The target is a Knr4/Smi1-like domain-containing protein from Methanomicrobiaceae.

Target sequence: MLAMKKIHWENTEKKRDDFDELIPCIEKAFLLTFPEDFKTCAIENGGGSPSPCRFNVENKKEKKFTKLLSLNPRSKDFFWRHYVAAGWHPLGYRGDPYPIAQDAEGNYICLDYEGCYPPKIVYVTAKWATTGWKTIISDSFSAFLKMLY

Starting nanobody, numbered sequentially along the chain: QVQLVESGGGSVQAGGSLRLSCAASGKTFSINIMGWFRQAPGKEREGVAALLKSGGLTYYADSVKGRFTVSLDNAKNTVYLQMNSLKPEDTALYYCAAVQLNRKNPYGNESTDYWGQGTQVTVSA

This is the structural model for those sequences.
């Protein structure tokens, strides 16, 4: 077991007892396989806010991670609801990034399934998500969490 | 490959109800998500309601929660939007959309989106 950076999570949703059965159903419904490091974190901390929470986009623009999206379909922050609200998939954007976290500006940290896998972590503004603009943050969710300061 | 035809739009007084229908035809077995979007003059298109066919998960915009209901008749490949307690702010061109997902690689997917031409809803004060 690799040691995780010590991150304190506040305001997490109650962990569902049936996530072991539920998550495979979600993956089948969306034809996605979630990376294990993200799944492990989201099971325990979905809906929560990390501390430390700051990260940089393009080395100069500080952002604030405010909410890990949920894998619980009943949550208001279930990732699919954010995906639909942003309007990403209705515009024919192929390989749409899938939101997994939100920053203080309402923009998204996403899994990017385009190209090589496991998926990379990308930053996408909510307004521009339907235009396909995205910025690579890290090669994995675990690497992204290590960037928080 | 998929054609979407909306119907049921029209004019009503505030407080009234309308039911929109969207019939899908063609290779509809591959459609995963269906939903409704709207665009008022001078505004960006916004998502109103959506339904994941597998498992029946739904989405509603905050502005319509409790008033609008999305549903699917799977046998007819028709999605409905029941709109109750209509307000002048609901006036818009309403579009049906459908999303086809395909497995792209062992981890991810890609999508093809289909759109209807829209049906007008006008709500008078």
């Amino acid at each position: 077991m690799l040691a995780m950076k010590k991150i304190h999570w506040e305001n997490t949703e109650k962990k569902r007892d049936d996530f072991d059965e539920l998550i495979p159903c979600i993956e089948k419904a969306f034809l996605l396989t979630f990376p294990e490091d993200f799944k492990t974190c989201a099971i325990e901390n979905g809906g929560g806010s990390p501390s430390p929470c700051r990260f940089n986009v393009e080395n100069k623009k500080e952002k604030k991670f405010t909410k890990l999206l949920s894998l619980n379909p009943r949550s208001k922050d279930f990732f699919w609801r954010h995906y639909v609200a942003a309007g990403w998939h209705p515009l024919g954007y192929r390989g749409d990034p899938y939101p997994i976290a939100q920053d203080a500006e309402g923009n998204y940290i996403c899994l990017d399934y385009e190209g090589c896998y496991p998926p990379k972590i990308v930053y996408v503004t909510a307004k521009w998500a339907t235009t396909g603009w995205k910025t690579i943050i890290s090669d994995s969710f675990s690497a992204f969490l290590k960037m928080l300061y | 490959q998929v054609q979407l035809v909306e119907s049921g739009g029209g004019s009503v007084q505030a407080g009234g109800s309308l039911r929109l229908s969207c019939a899908a035809s063609g290779k509809t077995f591959s459609i995963n998500i269906m939903g409704w979007f709207r665009q008022a003059p001078g505004k960006e298109r916004e998502g109103v309601a959506a339904l994941l066919k597998s498992g029946g998960l739904t989405y509603y915009a905050d502005s319509v929660k409790g008033r609008f209901t999305v549903s699917l008749d799977n046998a007819k490949n028709t999605v409905y939007l029941q709109m109750n307690s209509l307000k002048p702010e609901d006036t818009a061109l309403y579009y049906c959309a459908a999303v086809q997902l395909n497995r792209k690689n062992p981890y991810g997917n890609e999508s093809t989106d289909y759109w209807g031409q829209g049906t007008q809803v006008t709500v008078s004060a």

All structures, and all judgments of whether a substitution strengthens, weakens or preserves binding, are computed rather than measured.

## Val99 to Ile and Gly108 to Pro

Changing Val99 to Ile and Gly108 to Pro, both in the binder's CDR3, makes predicted affinity far lower. Originally, Val99 grazes target His89, and Gly108 lies at the edge of target Leu31, Leu32 and Tyr113. The variant cannot be placed reliably on the target, so it offers no contacts to compare. Proline may forbid a loop conformation that glycine allows, but this pair alone cannot establish that. The starting design remains the baseline.

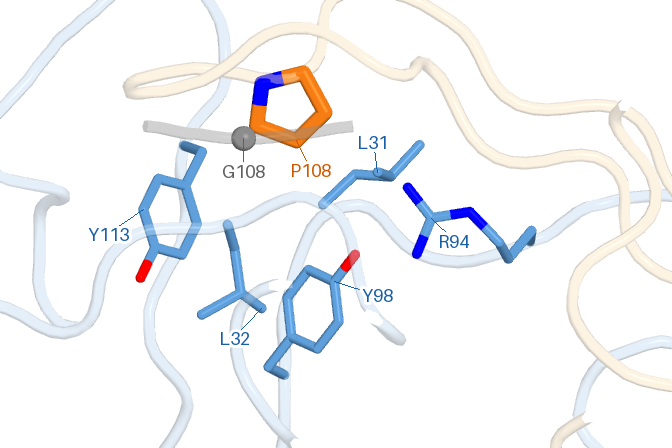
Gly108 to Pro, with the old residue in gray, the new in orange, and target Leu31, Leu32, Arg94, Tyr98 and Tyr113 in blue. Dashes in these pictures mark polar contacts in a single prediction; the text goes by what most predictions agree on, which may be fewer bonds.

## Gly55 to Phe

With Gly55 to Phe in CDR2, the nanobody is more likely to bind, by the model. Glycine has no consistent partner, whereas the phenyl ring rests against target Cys25 and Ile26 in a helix and Pro73 in a loop. Covering this nonpolar patch probably explains the gain. Elsewhere, binder Asn32 gains a hydrogen bond to the backbone of target Ala29, and binder Tyr59 loses contact with target Arg81. This variant becomes the baseline.

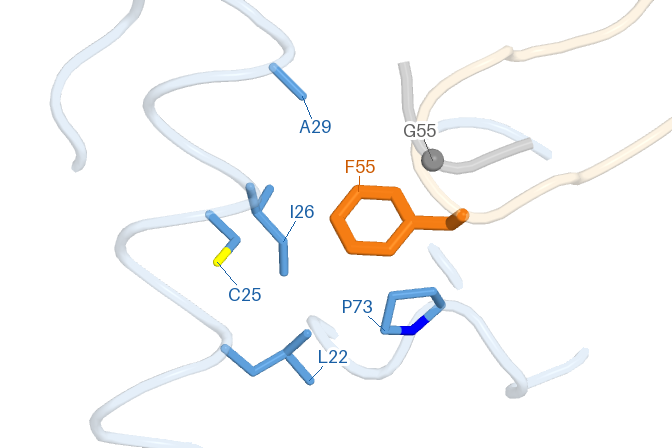
Gly55 to Phe beside target Leu22, Cys25, Ile26, Ala29 and Pro73.

## Phe55 to Trp

Enlarging Phe55 to Trp leaves predicted affinity about the same. The indole keeps the contacts with target Cys25, Ile26 and Pro73 and also reaches Leu22 and Ala29. Phenylalanine seems already to collect most of what this patch offers, and it stays in the baseline.

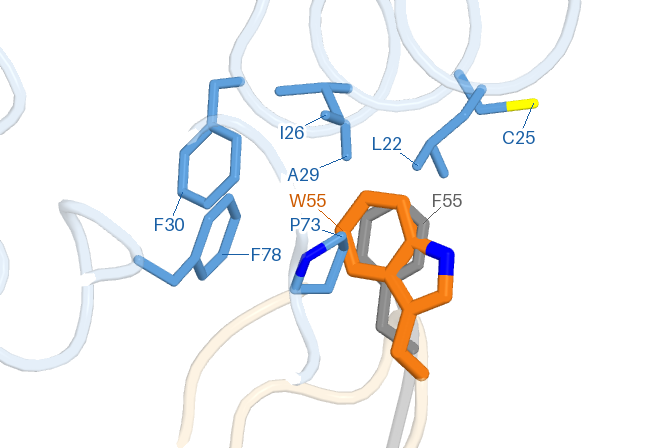
Phe55 to Trp among target Leu22, Cys25, Ile26, Ala29 and Pro73.

## Val99 to Ile

On its own, Val99 to Ile makes no appreciable difference to predicted affinity. In the baseline, valine touches target Leu91; isoleucine has no lasting contact, and it is not adopted. Its tolerance here points to Gly108 to Pro as the likelier cause of the first variant's large drop, although that variant also lacks Phe55.

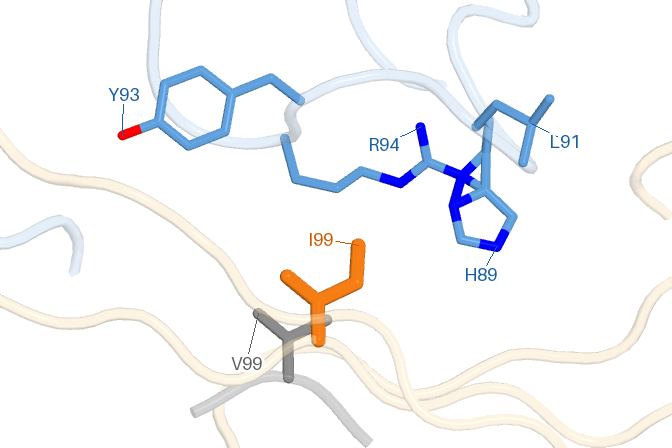
Val99 to Ile near target His89, Leu91, Tyr93 and Arg94.

## Arg103 to Asp and Asn109 to Ala

Combining Arg103 to Asp with Asn109 to Ala in CDR3 lowers predicted affinity. Arg103 lies against target Leu31 and donates a hydrogen bond to its backbone, while the shorter aspartate hardly reaches it. Asn109 hydrogen bonds to target Tyr98 and the Phe30 backbone. Alanine loses both bonds, though it stays against Leu31 and forms a main-chain bond with it. The lost polar contacts are a plausible cause, but the cost cannot be divided between the substitutions. Neither is kept.

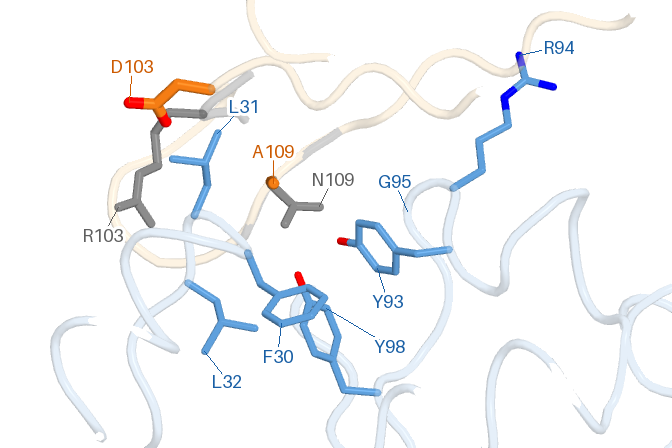
Arg103 to Asp and Asn109 to Ala, with target Phe30, Leu31, Arg94 and Tyr98.

## Thr58 to Tyr

Thr58 to Tyr in CDR2 gives a variant about as likely to bind as the baseline, by the model. Threonine only skims target Trp80 and Arg81, and tyrosine hydrogen bonds to Arg81 through its own backbone. That bond needs no aromatic ring, and threonine makes it in the starting design, so the side chain appears to matter little. Thr58 stays.

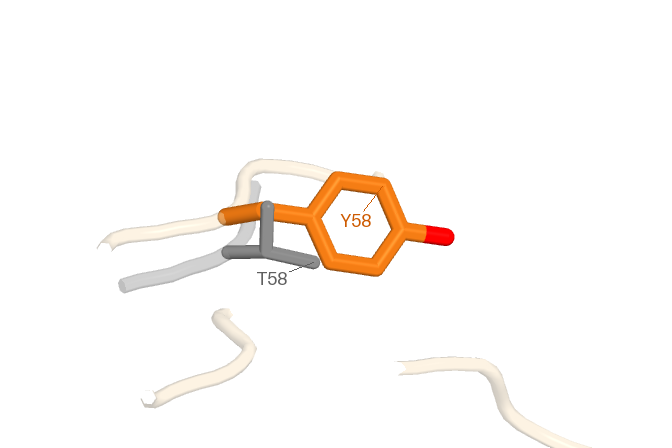
Thr58 to Tyr, with no target residue close enough to be drawn.

## Ser54 to Ala

After Ser54 to Ala in CDR2, predicted affinity is essentially unchanged. Both residues make only glancing contact with target Ala29, which suggests that the serine hydroxyl does little at the interface. The baseline keeps serine.

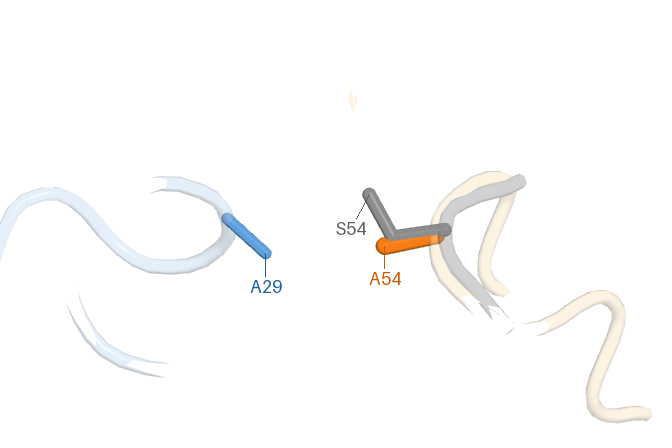
Ser54 to Ala next to target Ala29.

## Leu52 to Ile and Asn109 to Thr

Leu52 to Ile in CDR2, together with Asn109 to Thr, makes binding less likely, by the model. Isoleucine meets target Phe30 and Trp80, as leucine does. Threonine keeps the hydrogen bond to the target Phe30 backbone and the contact with Leu31, but gives up Tyr98 and bonds to Tyr93 instead. Either losing target Tyr98 or moving the side-chain branch at binder position 52 could be responsible. The baseline stands.

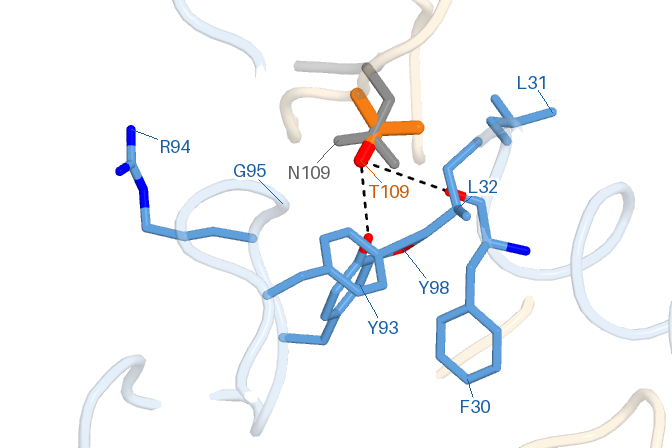
Asn109 to Thr among target Phe30, Leu31, Tyr93 and Tyr98.

## Leu101 to Ala and Tyr107 to Lys

The CDR3 pair Leu101 to Ala and Tyr107 to Lys has lower predicted affinity. Alanine still touches target Leu31 but no longer reaches Phe30. Lysine preserves the main-chain hydrogen bond with target Thr33 and the contacts with Thr33 and Tyr117, but loses target Tyr113. Each substitution thus removes contact with an aromatic ring, and either loss may matter. Neither is carried forward.

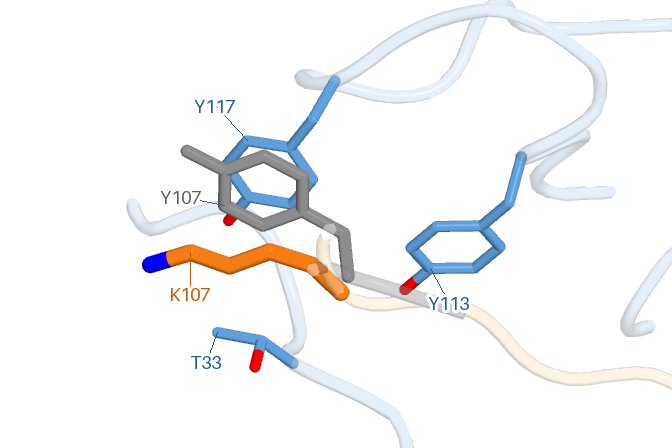
Tyr107 to Lys beside target Thr33, Tyr113 and Tyr117.

## Phe55 to Gly and Ser111 to Arg

When Phe55 to Gly accompanies Ser111 to Arg in CDR3, predicted affinity falls. Glycine vacates the patch at target Cys25, Ile26 and Pro73. Serine only brushes target Arg94, whereas arginine hydrogen bonds to Tyr83 and lies against it and Gly87. The binder also shifts and picks up other contacts, including a hydrogen bond from its Asp113 to target Trp88. Given the earlier gain from Phe55, losing the ring probably costs more than these contacts supply. The effect of Arg111 alone is unknown, and the baseline is retained.

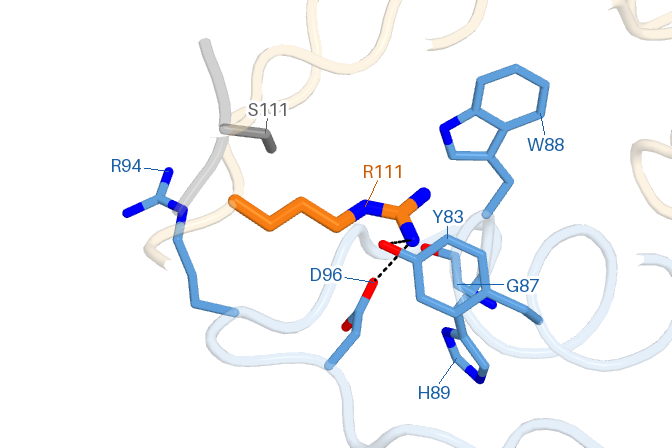
Ser111 to Arg near target Tyr83, Gly87, Trp88 and Arg94.

## Pro106 to Leu

Pro106 to Leu in CDR3 roughly preserves predicted affinity. Either residue sits at the fringe of target Thr33, with little apparent opportunity to bury a side chain. Binder Ser111 gains a hydrogen bond to the target Arg94 backbone, while binder Tyr107 loses its packing against target Thr33. Proline is kept.

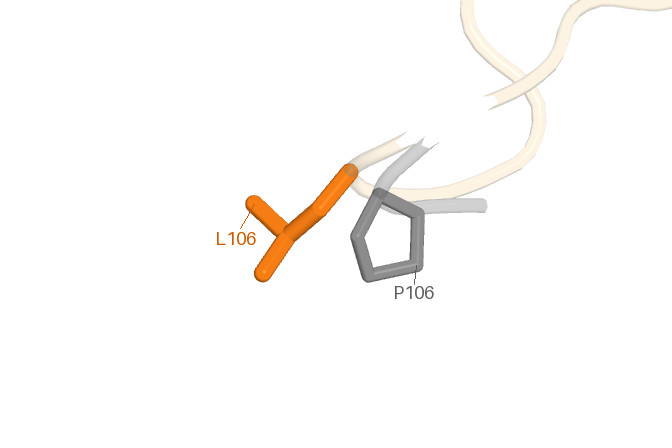
Pro106 to Leu, with no target residue near enough to appear.

## Phe55 to Ala and Arg103 to Lys

The variant carrying Phe55 to Ala and Arg103 to Lys is less likely to bind, by the model. Alanine gives up the ring's nonpolar contacts and merely grazes target Ala29, whose backbone also loses its hydrogen bond from binder Asn32. Lysine retains arginine's charge but neither its close contact with target Leu31 nor its hydrogen bond. The result fits a need for a large side chain at position 55, though lysine may share the cost. Both are dropped.

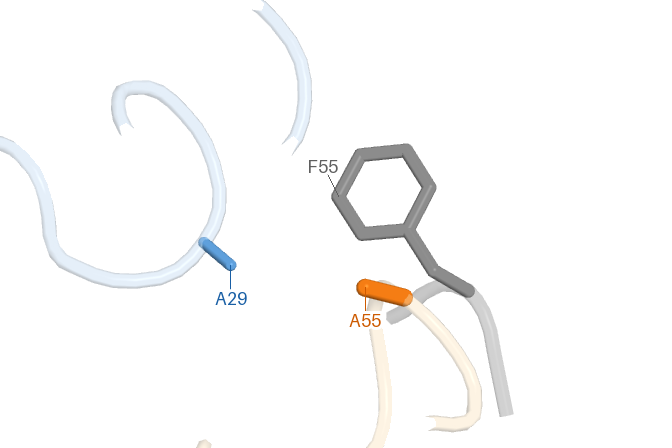
Phe55 to Ala near target Ala29, with the old binder laid onto the new pose.

## Leu52 to Phe and Arg103 to Met

Pairing Leu52 to Phe with Arg103 to Met reduces predicted affinity. Phenylalanine keeps leucine's partners, target Phe30 and Trp80, and adds Ala29, but binder Asn32 loses its bond to the Ala29 backbone. Methionine cannot donate arginine's side-chain hydrogen bond and scarcely meets target Leu31. Crowding at position 52 and a loosened contact at 103 are both possible explanations. The baseline is unchanged.

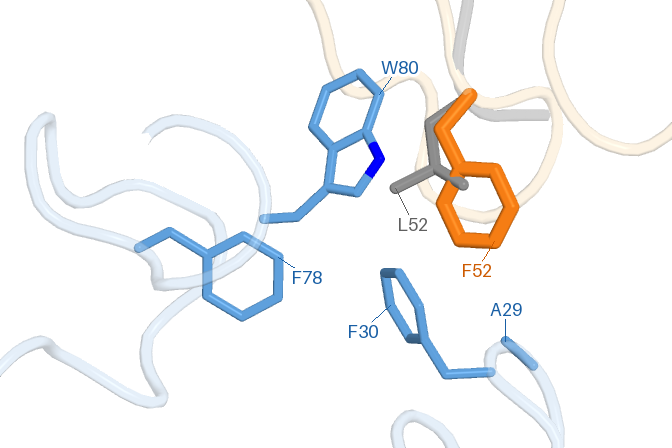
Leu52 to Phe among target Ala29, Phe30, Phe78 and Trp80.

## Ile33 to Thr and Val99 to Leu

With Ile33 to Thr in CDR1 and Val99 to Leu in CDR3, predicted affinity is higher. Isoleucine makes only marginal contact with target Trp80 and Leu91, whereas threonine hydrogen bonds to Trp80 and nestles against both it and Trp88. Leucine exchanges valine's contact with target Leu91 for Tyr83 and Trp88. It branches farther from the backbone than valine or isoleucine, which may help it reach these rings. Elsewhere, binder Asn32 gains contact with target Phe30 and binder Asn109 with target Leu32, while binder Tyr107 loses target Tyr113. The credit cannot be divided, and both substitutions enter the baseline.

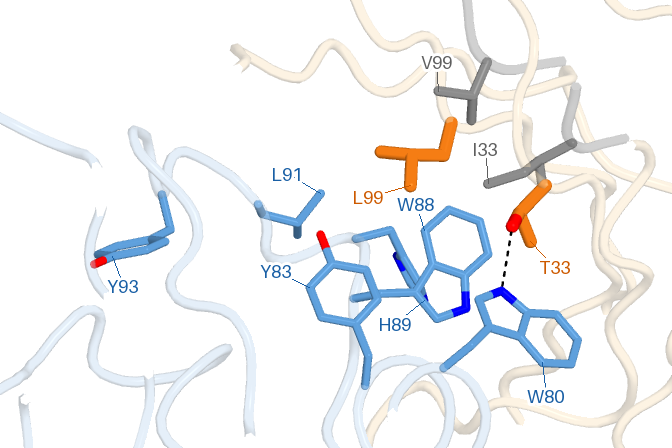
Ile33 to Thr and Val99 to Leu, with target Trp80, Tyr83, Trp88 and Leu91.

## Leu52 to Met

Leu52 to Met, made alone, lowers predicted affinity. Both side chains touch target Phe30 and Trp80. Binder Asn32 loses contact with target Phe30, but binder Tyr107 and Ser111 gain contacts with target Tyr113 and Arg94, so the contacts do not readily explain the drop. Leucine's compact branch may fit the aromatic surface better than flexible methionine does. Leu52 stays.

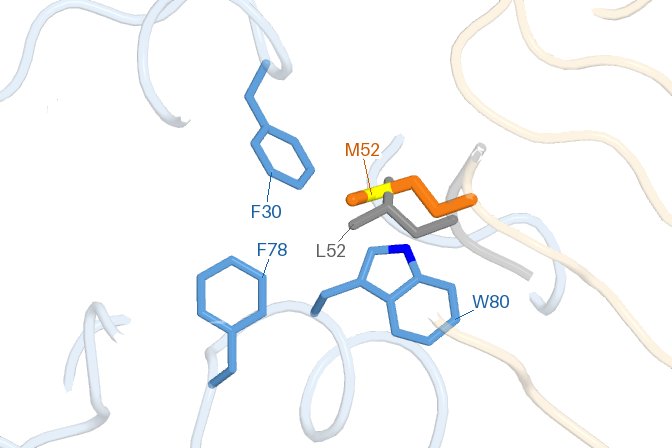
Leu52 to Met beside target Phe30, Phe78 and Trp80.

## Leu57 to Thr and Asp113 to Val

Leu57 to Thr in CDR2 and Asp113 to Val in CDR3 together make binding more likely, by the model. Leucine lies against target Pro73, Phe78 and Trp80; threonine keeps Trp80 and adds a hydrogen bond to the Pro73 backbone. Aspartate contacts target His89, while valine settles against Trp88. Binder Leu52 also reaches target Phe78 and binder Phe55 reaches target Leu22. A backbone hydrogen bond returns at binder Thr58, and one disappears at binder Pro106. The gain may come from the new polar anchor, from nonpolar cover for Trp88, or from both. The pair joins the baseline.

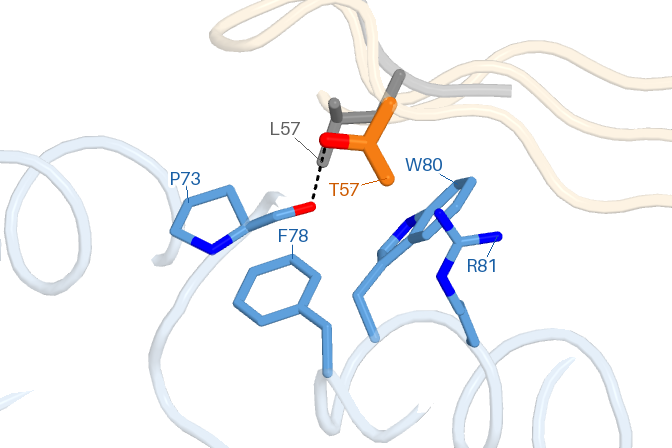
Leu57 to Thr near target Pro73, Phe78, Trp80 and Arg81.

## Thr33 to Val and Tyr107 to Pro

Changing the binder's Thr33 to Val and Tyr107 to Pro gives lower predicted affinity. Valine resembles threonine in shape but lacks the hydroxyl: it still touches target Trp80 but loses the hydrogen bond and the Trp88 contact. Proline, which has no backbone NH, keeps target Tyr117 but loses both the packing and the main-chain bond with target Thr33. Either missing hydrogen bond could contribute, and neither substitution is kept.

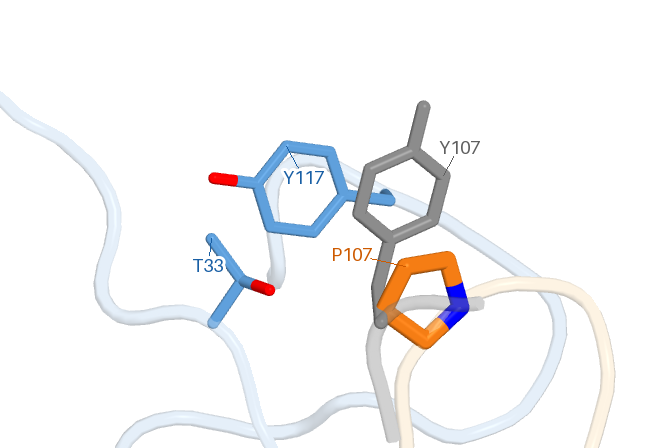
Tyr107 to Pro beside target Thr33 and Tyr117.

## Met34 to Phe

Met34 to Phe in CDR1 leaves the nanobody about equally likely to bind, by the model. Both residues make only slight contact with target Trp88, so the ring appears to find no new partner. Methionine remains.

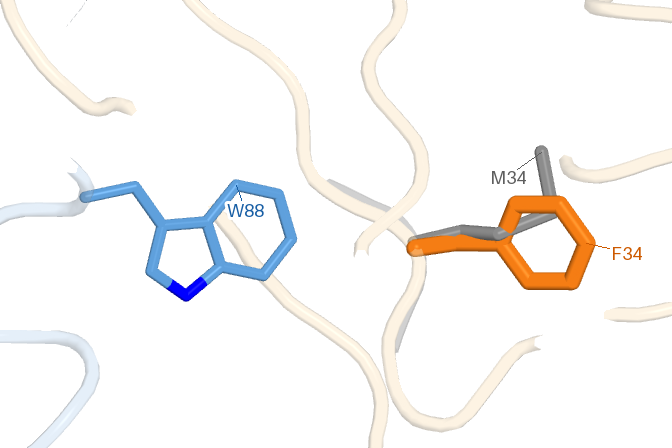
Met34 to Phe near target Trp88.

## The final design and what the target favors

The best design carries Ile33 to Thr, Gly55 to Phe, Leu57 to Thr, Val99 to Leu and Asp113 to Val. Its predicted affinity is far higher than that of the starting nanobody, and its interface is modelled with confidence.

Final sequence: QVQLVESGGGSVQAGGSLRLSCAASGKTFSINTMGWFRQAPGKEREGVAALLKSFGTTYYADSVKGRFTVSLDNAKNTVYLQMNSLKPEDTALYYCAALQLNRKNPYGNESTVYWGQGTQVTVSA

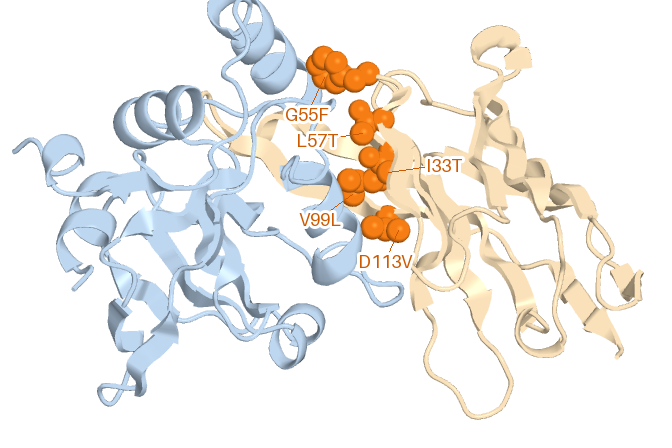
The whole final complex, with the target in pale blue, the binder in pale orange and the side chains that differ from the start as orange spheres.

The predictions favor a binder that covers the target's nonpolar and aromatic surfaces. The clearest evidence is for an aromatic ring at binder position 55, Phe or equally Trp, over target Leu22, Cys25, Ile26 and Pro73. Leucine is preferred at position 52, against target Phe30, Phe78 and Trp80. Aliphatic Leu99 and Val113 meet target Trp88, while the small, polar Thr33 and Thr57 hydrogen bond to target Trp80 and the Pro73 backbone, respectively. These four are supported only as members of pairs.

Along target Phe30 to Thr33, the predictions favor keeping the binder's original CDR3 residues: nonpolar Leu101, long Arg103, aromatic Tyr107 with its main-chain bond, and Asn109, whose amide links the target's Phe30 backbone and Tyr98. This evidence also comes from paired substitutions. The changes tried at binder positions 34, 54, 58 and 106 make little difference. The model argues against reshaping Leu52 and, less directly, against shrinking position 55, removing the hydroxyl of binder Thr33, or placing proline at 107 or 108.